The target was a pentacotripeptide-repeat region of a PRORP domain-containing protein from the opium poppy, Papaver somniferum. The site lay on its C-terminal helices, where leucines and valines form a greasy surface bordered by charged residues.

Target sequence: MEGRGISANIGMYSILICGYCKAGKLEDARKLFNEISSKGLAPDVVTYTTMIDGFLRRKMLSAANKLIIEMEEKGCLPDARTYDTIIKGFFIAKETDKALHYLVKMREKEFVPCDSVVSLLTNELKNL

Starting nanobody: QVQLQESGGGLVQSGGSLRLSCAASRNDEDLLIFGWYRQAPGNQRELVASIAGNGWTDYVDSVKGRFTISRDIAENTVYLQMNSLNPEDTAVYYCKGLYLRSRKLVGYWGKGTQVTVSS

Here is the predicted structure of the unmutated complex.
């Protein structure tokens, strides 16, 4: 980031991290994410969700899981988008038990799954 | 466990209509998706229509515009309205519910109901 004293808000980090993830530059995204705390900032729900999505798309399941745990430990509560991201990522990775674990949590929070999660559940209906 | 019971099958002339019902033995918030399947003689059982807990529906192309899946939550029953039937719709129709039980997906099948469409 340029210059000390630039008021880099967490939204700017989230945009940059998302851009690097979409470009397939996951390690650059990871460096930016790790930089957040050194700048005296804390990741918000959007920033955590973006980085988790990046890990899951690359099937870096251990890294994704560690970040999900950190998110909760830091008091950053997952929202509906976060649960959708986690559930989709684990379903696509064939980690059905983990996906279902988070589906249970999502329902306990009274969140409704998005269309793509429902589509993945429809596929499970065909296989069972 | 959940028991599913189909009704509404029978013999109907081509161009006719039938309404299938699938009653579940209990109202259960663990239901994720409900599906209607059919199995024609000599064929594998195929999913025809589905309805998710949030109300989203899906259909195979061969029945779009003719079949409608719906749910009566108060009566714990799912319906398949079948219009403009043709002989190719002849099959045993099954309902299936996909439930989230003890952090596992569990499917329960009905016993099936025969639909026969004559020329």
């Amino acid at each position: 980031m340029e210059g000390r004293g630039i008021s880099a808000n967490i939204g700017m980090y989230s945009i940059l991290i998302c851009g690097y993830c979409k470009a397939g530059k996951l390690e650059d995204a990871r460096k930016l994410f790790n930089e957040i705390s050194s700048k005296g900032l804390a990741p918000d729900v959007v920033t955590y969700t973006t980085m988790i999505d990046g890990f899951l798309r690359r099937k870096m399941l251990s890294a994704a899981n560690k970040l999900i745990i950190e998110m909760e430990e830091k008091g950053c509560l997952p929202d509906a988008r976060t649960y959708d991201t986690i559930i989709k990522g684990f379903f696509i990775a064939k980690e059905t038990d983990k996906a279902l674990h988070y589906l249970v949590k999502m329902r306990e929070k009274e969140f409704v799954p998005c269309d793509s999660v429902v589509s993945l559940l429809t596929n499970e209906l065909k296989n069972l | 466990q959940v028991q599913l019971q189909e009704s509404g099958g029978g013999l109907v002339q081509s161009g006719g209509s039938l309404r299938l019902s699938c009653a579940a033995s209990r109202n259960d918030e663990d239901l994720l998706i409900f599906g209607w399947y059919r199995q024609a003689p000599g064929n594998q059982r195929e999913l025809v229509a589905s309805i998710a807990g949030n109300g989203w529906t899906d259909y195979v192309d061969s029945v779009k515009g003719r079949f409608t899946i719906s749910r009566d939550i108060a009566e714990n029953t799912v319906y398949l309205q079948m219009n403009s039937l043709n002989p190719e719709d002849t099959a045993v129709y099954y309902c299936k519910g996909l439930y989230l039980r003890s952090r596992k997906l569990v499917g329960y099948w009905g016993k099936g109901t025969q639909v026969t469409v004559s020329s």

Residues are numbered sequentially along each chain, without an antibody numbering scheme. Every structure and outcome here was computed, and none was confirmed by experiment.

At the start, the nanobody's Leu32 and Ile33 in CDR1 and Leu98, Leu100 and Leu105 in CDR3 covered the target's leucines. Its Ala52 and Trp56 in CDR2 met target Val118, while its Tyr37 and Lys96 hydrogen-bonded to the backbone near the target's end.

## Variant 1: positions 30 and 50

The model suggested that leucine in place of Asp30 and aspartate in place of Ser50 left affinity lower than before. Asp30 in CDR1 had only grazed target Arg107, and Ser50 in CDR2 target Thr122 and Leu125. No reliable pose emerged, though a charge beside that leucine may have been costly. The starting design remained the running best.

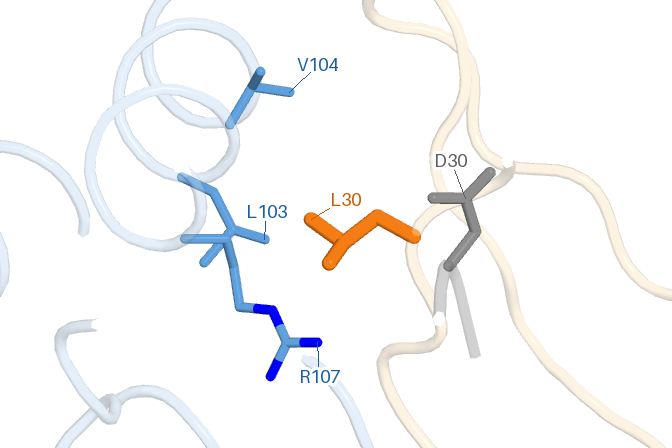
Leucine in place of Asp30 near target Leu103, Val104 and Arg107, with the old side chain gray, the new one orange and target residues blue. Here and below, any dashes link polar atoms that lie close in one sampled model; the text follows the consensus of the predictions, so the two can differ.

## Variant 2: positions 34 and 98

Modeling suggested that glutamine in place of Phe34 and isoleucine in place of Leu98 loosened binding. Leu98 had rested against target Glu124, Leu125 and Leu128, while Phe34 in CDR1 brushed target Leu125. The variant could not be placed confidently, so a poorer fit there is only an inference.

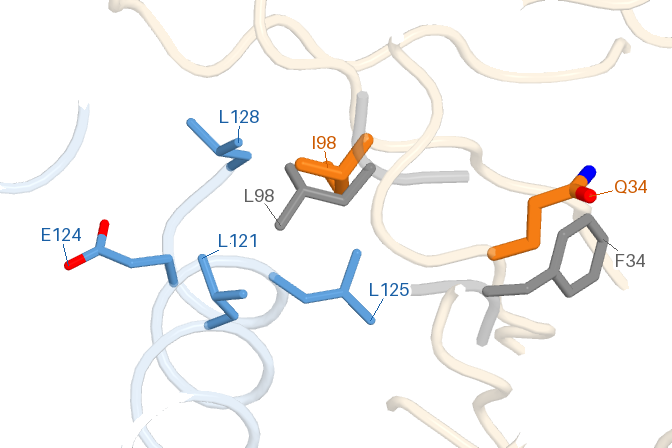
Isoleucine in place of Leu98 and glutamine in place of Phe34, with target Glu124, Leu125 and Leu128.

## Variant 3: positions 34 and 98 again

Isoleucine in place of Phe34 and phenylalanine in place of Leu98 made a weaker predicted binder, with no dependable pose. Both positions stayed hydrophobic, which suggests that shape also mattered around target Leu125.

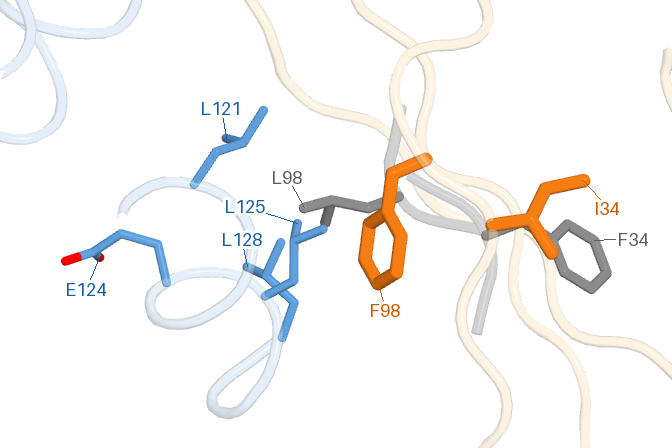
Phenylalanine in place of Leu98 and isoleucine in place of Phe34, with target Glu124, Leu125 and Leu128.

## Variant 4: positions 31 and 54

Phenylalanine in place of Leu31 and valine in place of Asn54 left predicted affinity about where it was. Phe31 in CDR1 skimmed target Arg107 as leucine had, and Val54 in CDR2 lost asparagine's faint contacts. Binder Tyr37 gained packing on target Leu125, while binder Leu100 lost it on target Leu103. Neither substitution was kept.

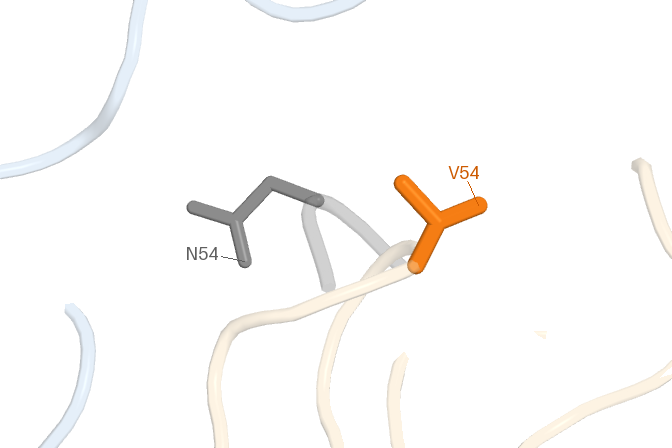
Valine in place of Asn54, with the old binder laid onto the new pose and no target residue close enough to draw.

## Variant 5: positions 31 and 98

Alanine in place of Leu31 and lysine in place of Leu98 loosened modeled binding. The pose was uncertain, but Leu31 had had little contact to lose, so the likelier cause was a charge where Leu98 had met the target's leucines.

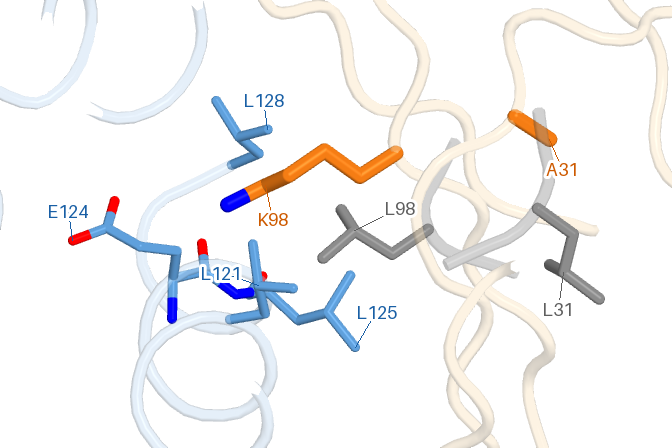
Lysine in place of Leu98 and alanine in place of Leu31, with target Glu124, Leu125 and Leu128.

## Variant 6: positions 30 and 33

Tyrosine in place of both Asp30 and Ile33 left the nanobody a weaker binder in the prediction. Ile33 had nestled against target Leu121, Thr122 and Leu125. A large ring may not fit there, although no trustworthy pose was available to show it.

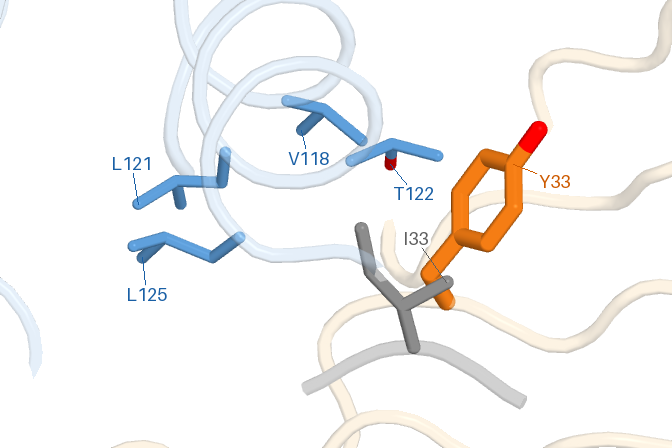
Tyrosine in place of Ile33, with target Val118, Leu121, Thr122 and Leu125.

## Variant 7: positions 30 and 100

The model suggested that tyrosine in place of Asp30 and isoleucine in place of the binder's Leu100 raised affinity. Tyr30 packed against target Val104, offering a broad surface that aspartate lacked. Ile100 kept contact with target Leu100 but let go of target Leu103 and Val104. Target Arg107 also lost a backbone hydrogen bond with binder Glu29 and packing from binder Leu32. The ring may have outweighed these losses, and the pair became the running best.

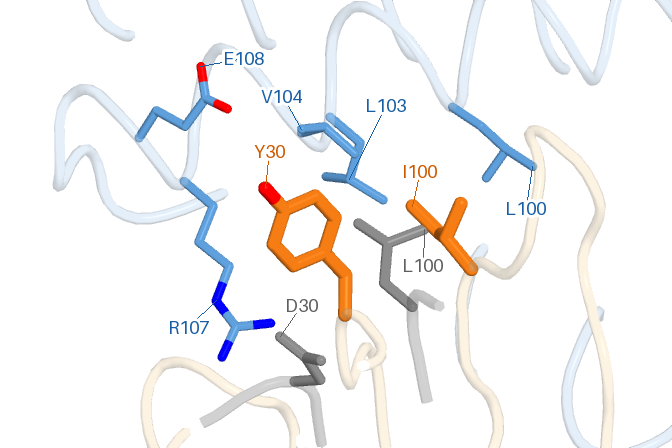
Isoleucine in place of binder Leu100 and tyrosine in place of Asp30, with target Leu100, Val104 and Arg107.

## Variant 8: positions 33 and 96

Against the running best, phenylalanine in place of Ile33 and arginine in place of Lys96 loosened modeled binding. Lys96 in CDR3 had hydrogen-bonded to the backbone of target Leu125 and Leu128, and Ile33 had packed nearby. The bulkier pair may have crowded this spot, but the pose was unresolved.

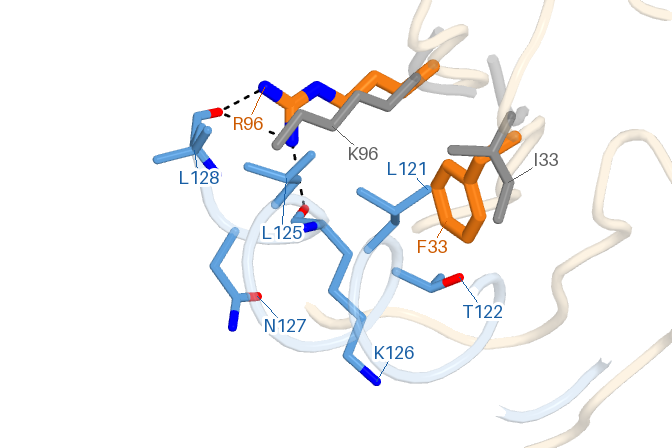
Arginine in place of Lys96 and phenylalanine in place of Ile33, with target Thr122, Leu125 and Leu128.

## Variant 9: positions 31 and 56

Aspartate in place of Leu31 and phenylalanine in place of Trp56 made a stronger predicted binder, and both were carried forward. Position 31 kept the backbone hydrogen bond it had by then formed with target Arg107, and its new negative charge plausibly suited that arginine. Phe56 stayed on target Val118 but shed tryptophan's packing on target Asp115.

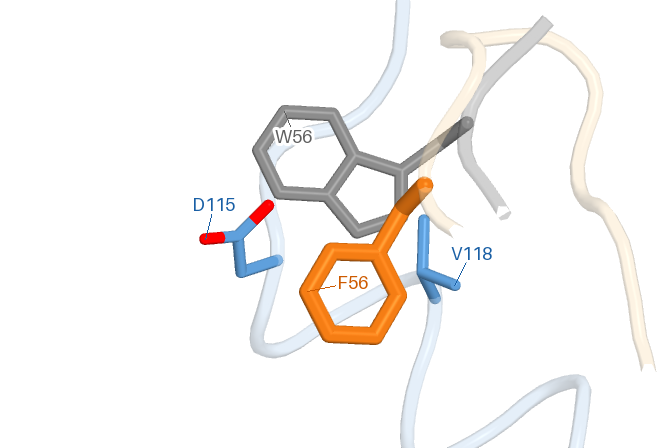
Phenylalanine in place of Trp56, with target Asp115 and Val118.

## Variant 10: positions 31 and 54 again

Serine in place of Asp31 and leucine in place of Asn54 left predicted affinity lower. Ser31 lost the backbone hydrogen bond to target Arg107. Leu54 still lay against target Val112 but could not repeat asparagine's hydrogen bond to the backbone of target Pro113. Either loss could explain the decline.

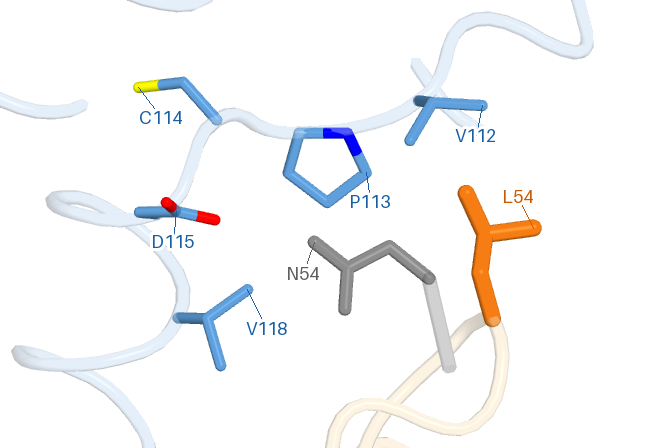
Leucine in place of Asn54, with target Val112, Pro113 and Val118.

## Variant 11: positions 35 and 98

Modeling suggested that arginine in place of both Gly35 and Leu98 loosened binding greatly. No credible pose remained. Gly35 in CDR1 had just touched target Leu125 and Leu98 had packed against it, so long, charged side chains probably suited neither the space nor the chemistry.

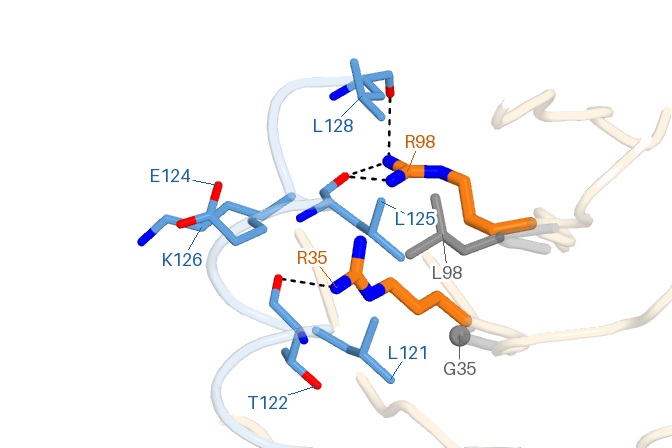
Arginine in place of Leu98 and Gly35, with target Leu121, Glu124, Leu125 and Leu128.

## Variant 12: positions 33 and 35

Methionine in place of Ile33 and aspartate in place of Gly35 gave a weaker predicted binder in a different pose. Met33 left isoleucine's seat on target Leu121, Thr122 and Leu125 and only grazed target Leu103, Val104 and Arg107. Asp35 formed a salt bridge with that arginine, apparently too little to compensate.

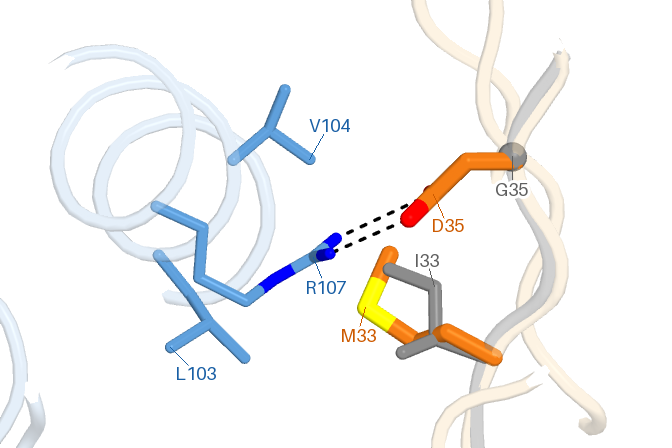
Methionine in place of Ile33 and aspartate in place of Gly35 near target Leu103, Val104 and Arg107, with the old binder laid onto the new pose.

## Variant 13: positions 96 and 105

The model suggested that arginine in place of Lys96 and proline in place of Leu105 left affinity far lower. Arg96 preserved lysine's hydrogen bonds. Leu105 had spanned target Thr96, Leu100, Glu124 and Leu128, whereas proline reached only target Leu100. Binder Leu32 also came off target Leu121, making lost packing the likelier explanation.

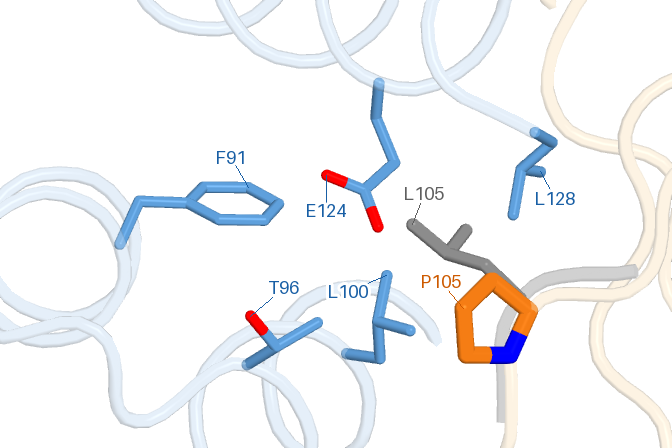
Proline in place of Leu105, with target Thr96, Leu100, Glu124 and Leu128.

## Variant 14: positions 32 and 105

Aspartate in place of Leu32 and serine in place of Leu105 sharply loosened modeled binding. Leu32 had covered target Leu121, and Leu105 had bridged target Leu100 and Leu128. The variant found no convincing pose, probably because small polar side chains cover such greasy surfaces poorly.

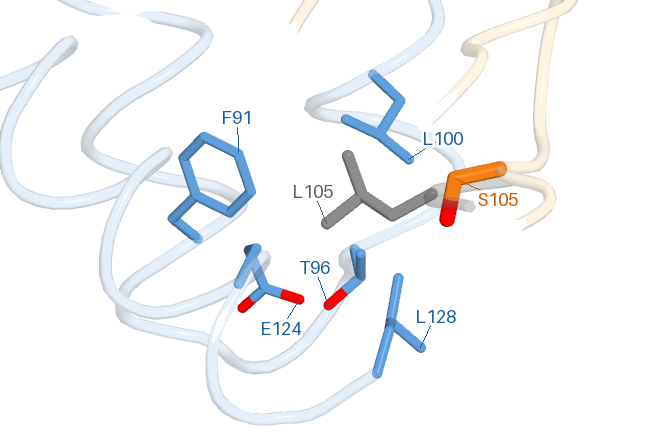
Serine in place of Leu105, with target Thr96, Leu100, Glu124 and Leu128.

## Variant 15: positions 30 and 98

Phenylalanine in place of Tyr30 and isoleucine in place of Leu98 made a weaker predicted binder. Phe30 kept the packing on target Val104 and Arg107. Ile98 held target Leu125 and Leu128 but lost target Glu124, while the binder's framework Leu47 gained target Leu125. Either the missing hydroxyl or isoleucine's different branching could have been responsible.

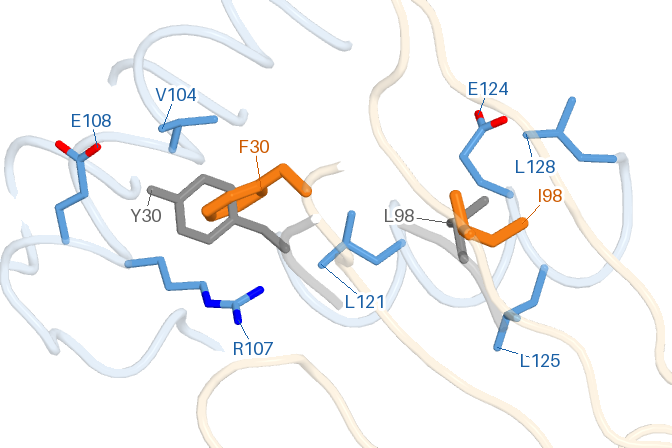
Isoleucine in place of Leu98 and phenylalanine in place of Tyr30, with target Val104, Arg107, Glu108, Glu124 and Leu125.

## Variant 16: positions 56 and 103

Serine in place of Phe56 and glycine in place of Arg103 left predicted affinity higher, giving a new running best. Ser56 only brushed target Val118, and Gly103 in CDR3, like arginine, made little contact. However, binder Lys104 gained packing and a salt bridge with target Asp97, and binder Leu47 settled against target Leu125. Glycine's flexibility may have helped the neighboring lysine into position.

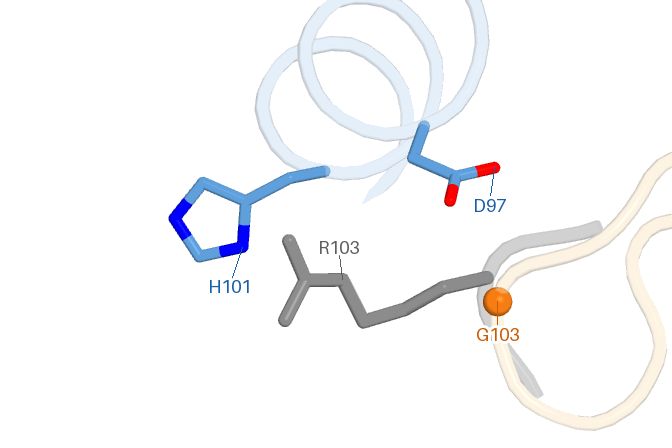
Glycine in place of Arg103, with target Asp97 and His101.

## Variant 17: positions 32 and 97

Phenylalanine in place of Leu32 and leucine in place of Gly97 greatly loosened modeled binding. Leu32 had fitted against target Leu103 and Leu121, while Gly97 in CDR3 had no consistent contact. Added bulk may have disturbed the interface or the loop itself, but the pose was too uncertain to tell.

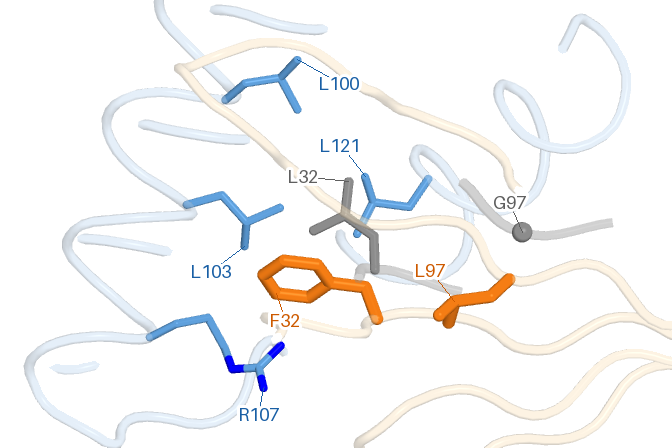
Phenylalanine in place of Leu32 and leucine in place of Gly97, with target Leu100, Leu103, Arg107 and Leu121.

## Variant 18: positions 53 and 54

Serine in place of Gly53 and glycine in place of Asn54 made a stronger predicted binder, and both were kept. Ser53 gave CDR2 a new hydrogen bond to target Arg107. Gly54 surrendered the bond to target Pro113 and most contact with target Val112, and binder Leu32 lost target Leu103. The new bond, perhaps helped by a more pliable loop, seems to have outweighed these losses.

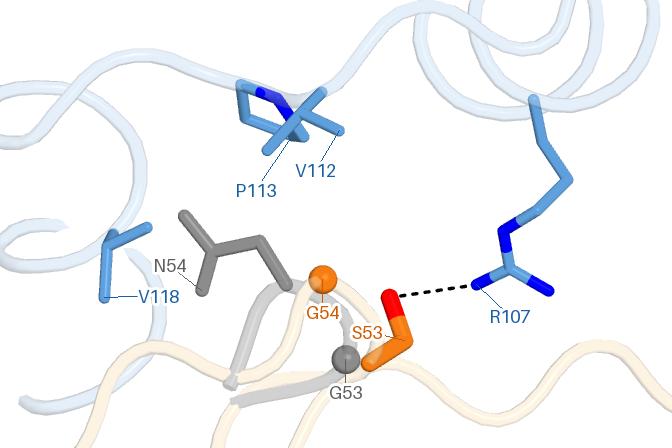
Glycine in place of Asn54 and serine in place of Gly53, with target Arg107, Val112 and Pro113.

## What this target wants

Variant 18 was the overall best, with a confidently modeled interface and far better predicted binding than the start. It carried Tyr30, Asp31, Ser53, Gly54, Ser56, Ile100 and Gly103.

Final sequence: QVQLQESGGGLVQSGGSLRLSCAASRNDEYDLIFGWYRQAPGNQRELVASIASGGSTDYVDSVKGRFTISRDIAENTVYLQMNSLNPEDTAVYYCKGLYIRSGKLVGYWGKGTQVTVSS

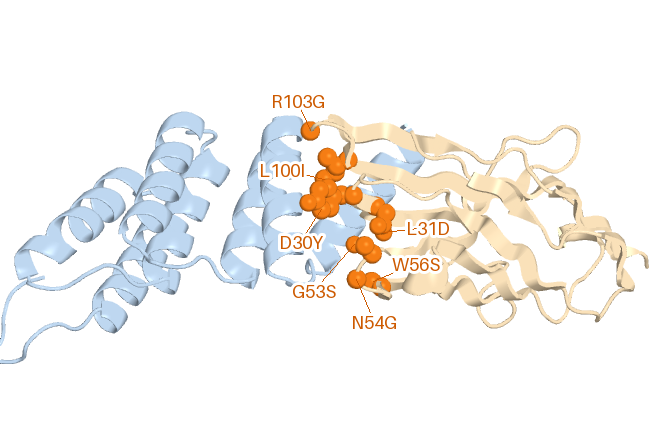
The final complex, with the target pale blue, the binder pale orange and side chains that differ from the start as orange spheres.

The predictions favored keeping a core of medium-sized aliphatic side chains: binder Leu32, Ile33, Leu98 and Leu105 over target Leu100, Leu121, Leu125 and Leu128. Binder Leu47 and Ile100 extended that packing, while binder Tyr37 and Lys96 supplied hydrogen bonds to the target's terminal backbone.

The predicted gains came around the rim, although paired substitutions leave individual credit uncertain. They favored a tyrosine at binder position 30, which finally lay on target Val104 and Arg107 and hydrogen-bonded to target Glu108. They also favored polar partners for the target's charges: Ser53 and the backbone of Asp31 for target Arg107, and Lys104 for target Asp97. Small residues sufficed at binder positions 54, 56 and 103.

The predictions disfavored variants that put charges, aromatic rings or shortened side chains into the core, or that replaced the binder's Gly35 or Gly97 with something larger. They pointed toward preserving the close aliphatic fit and adding hydrogen bonds and complementary charges at its edges.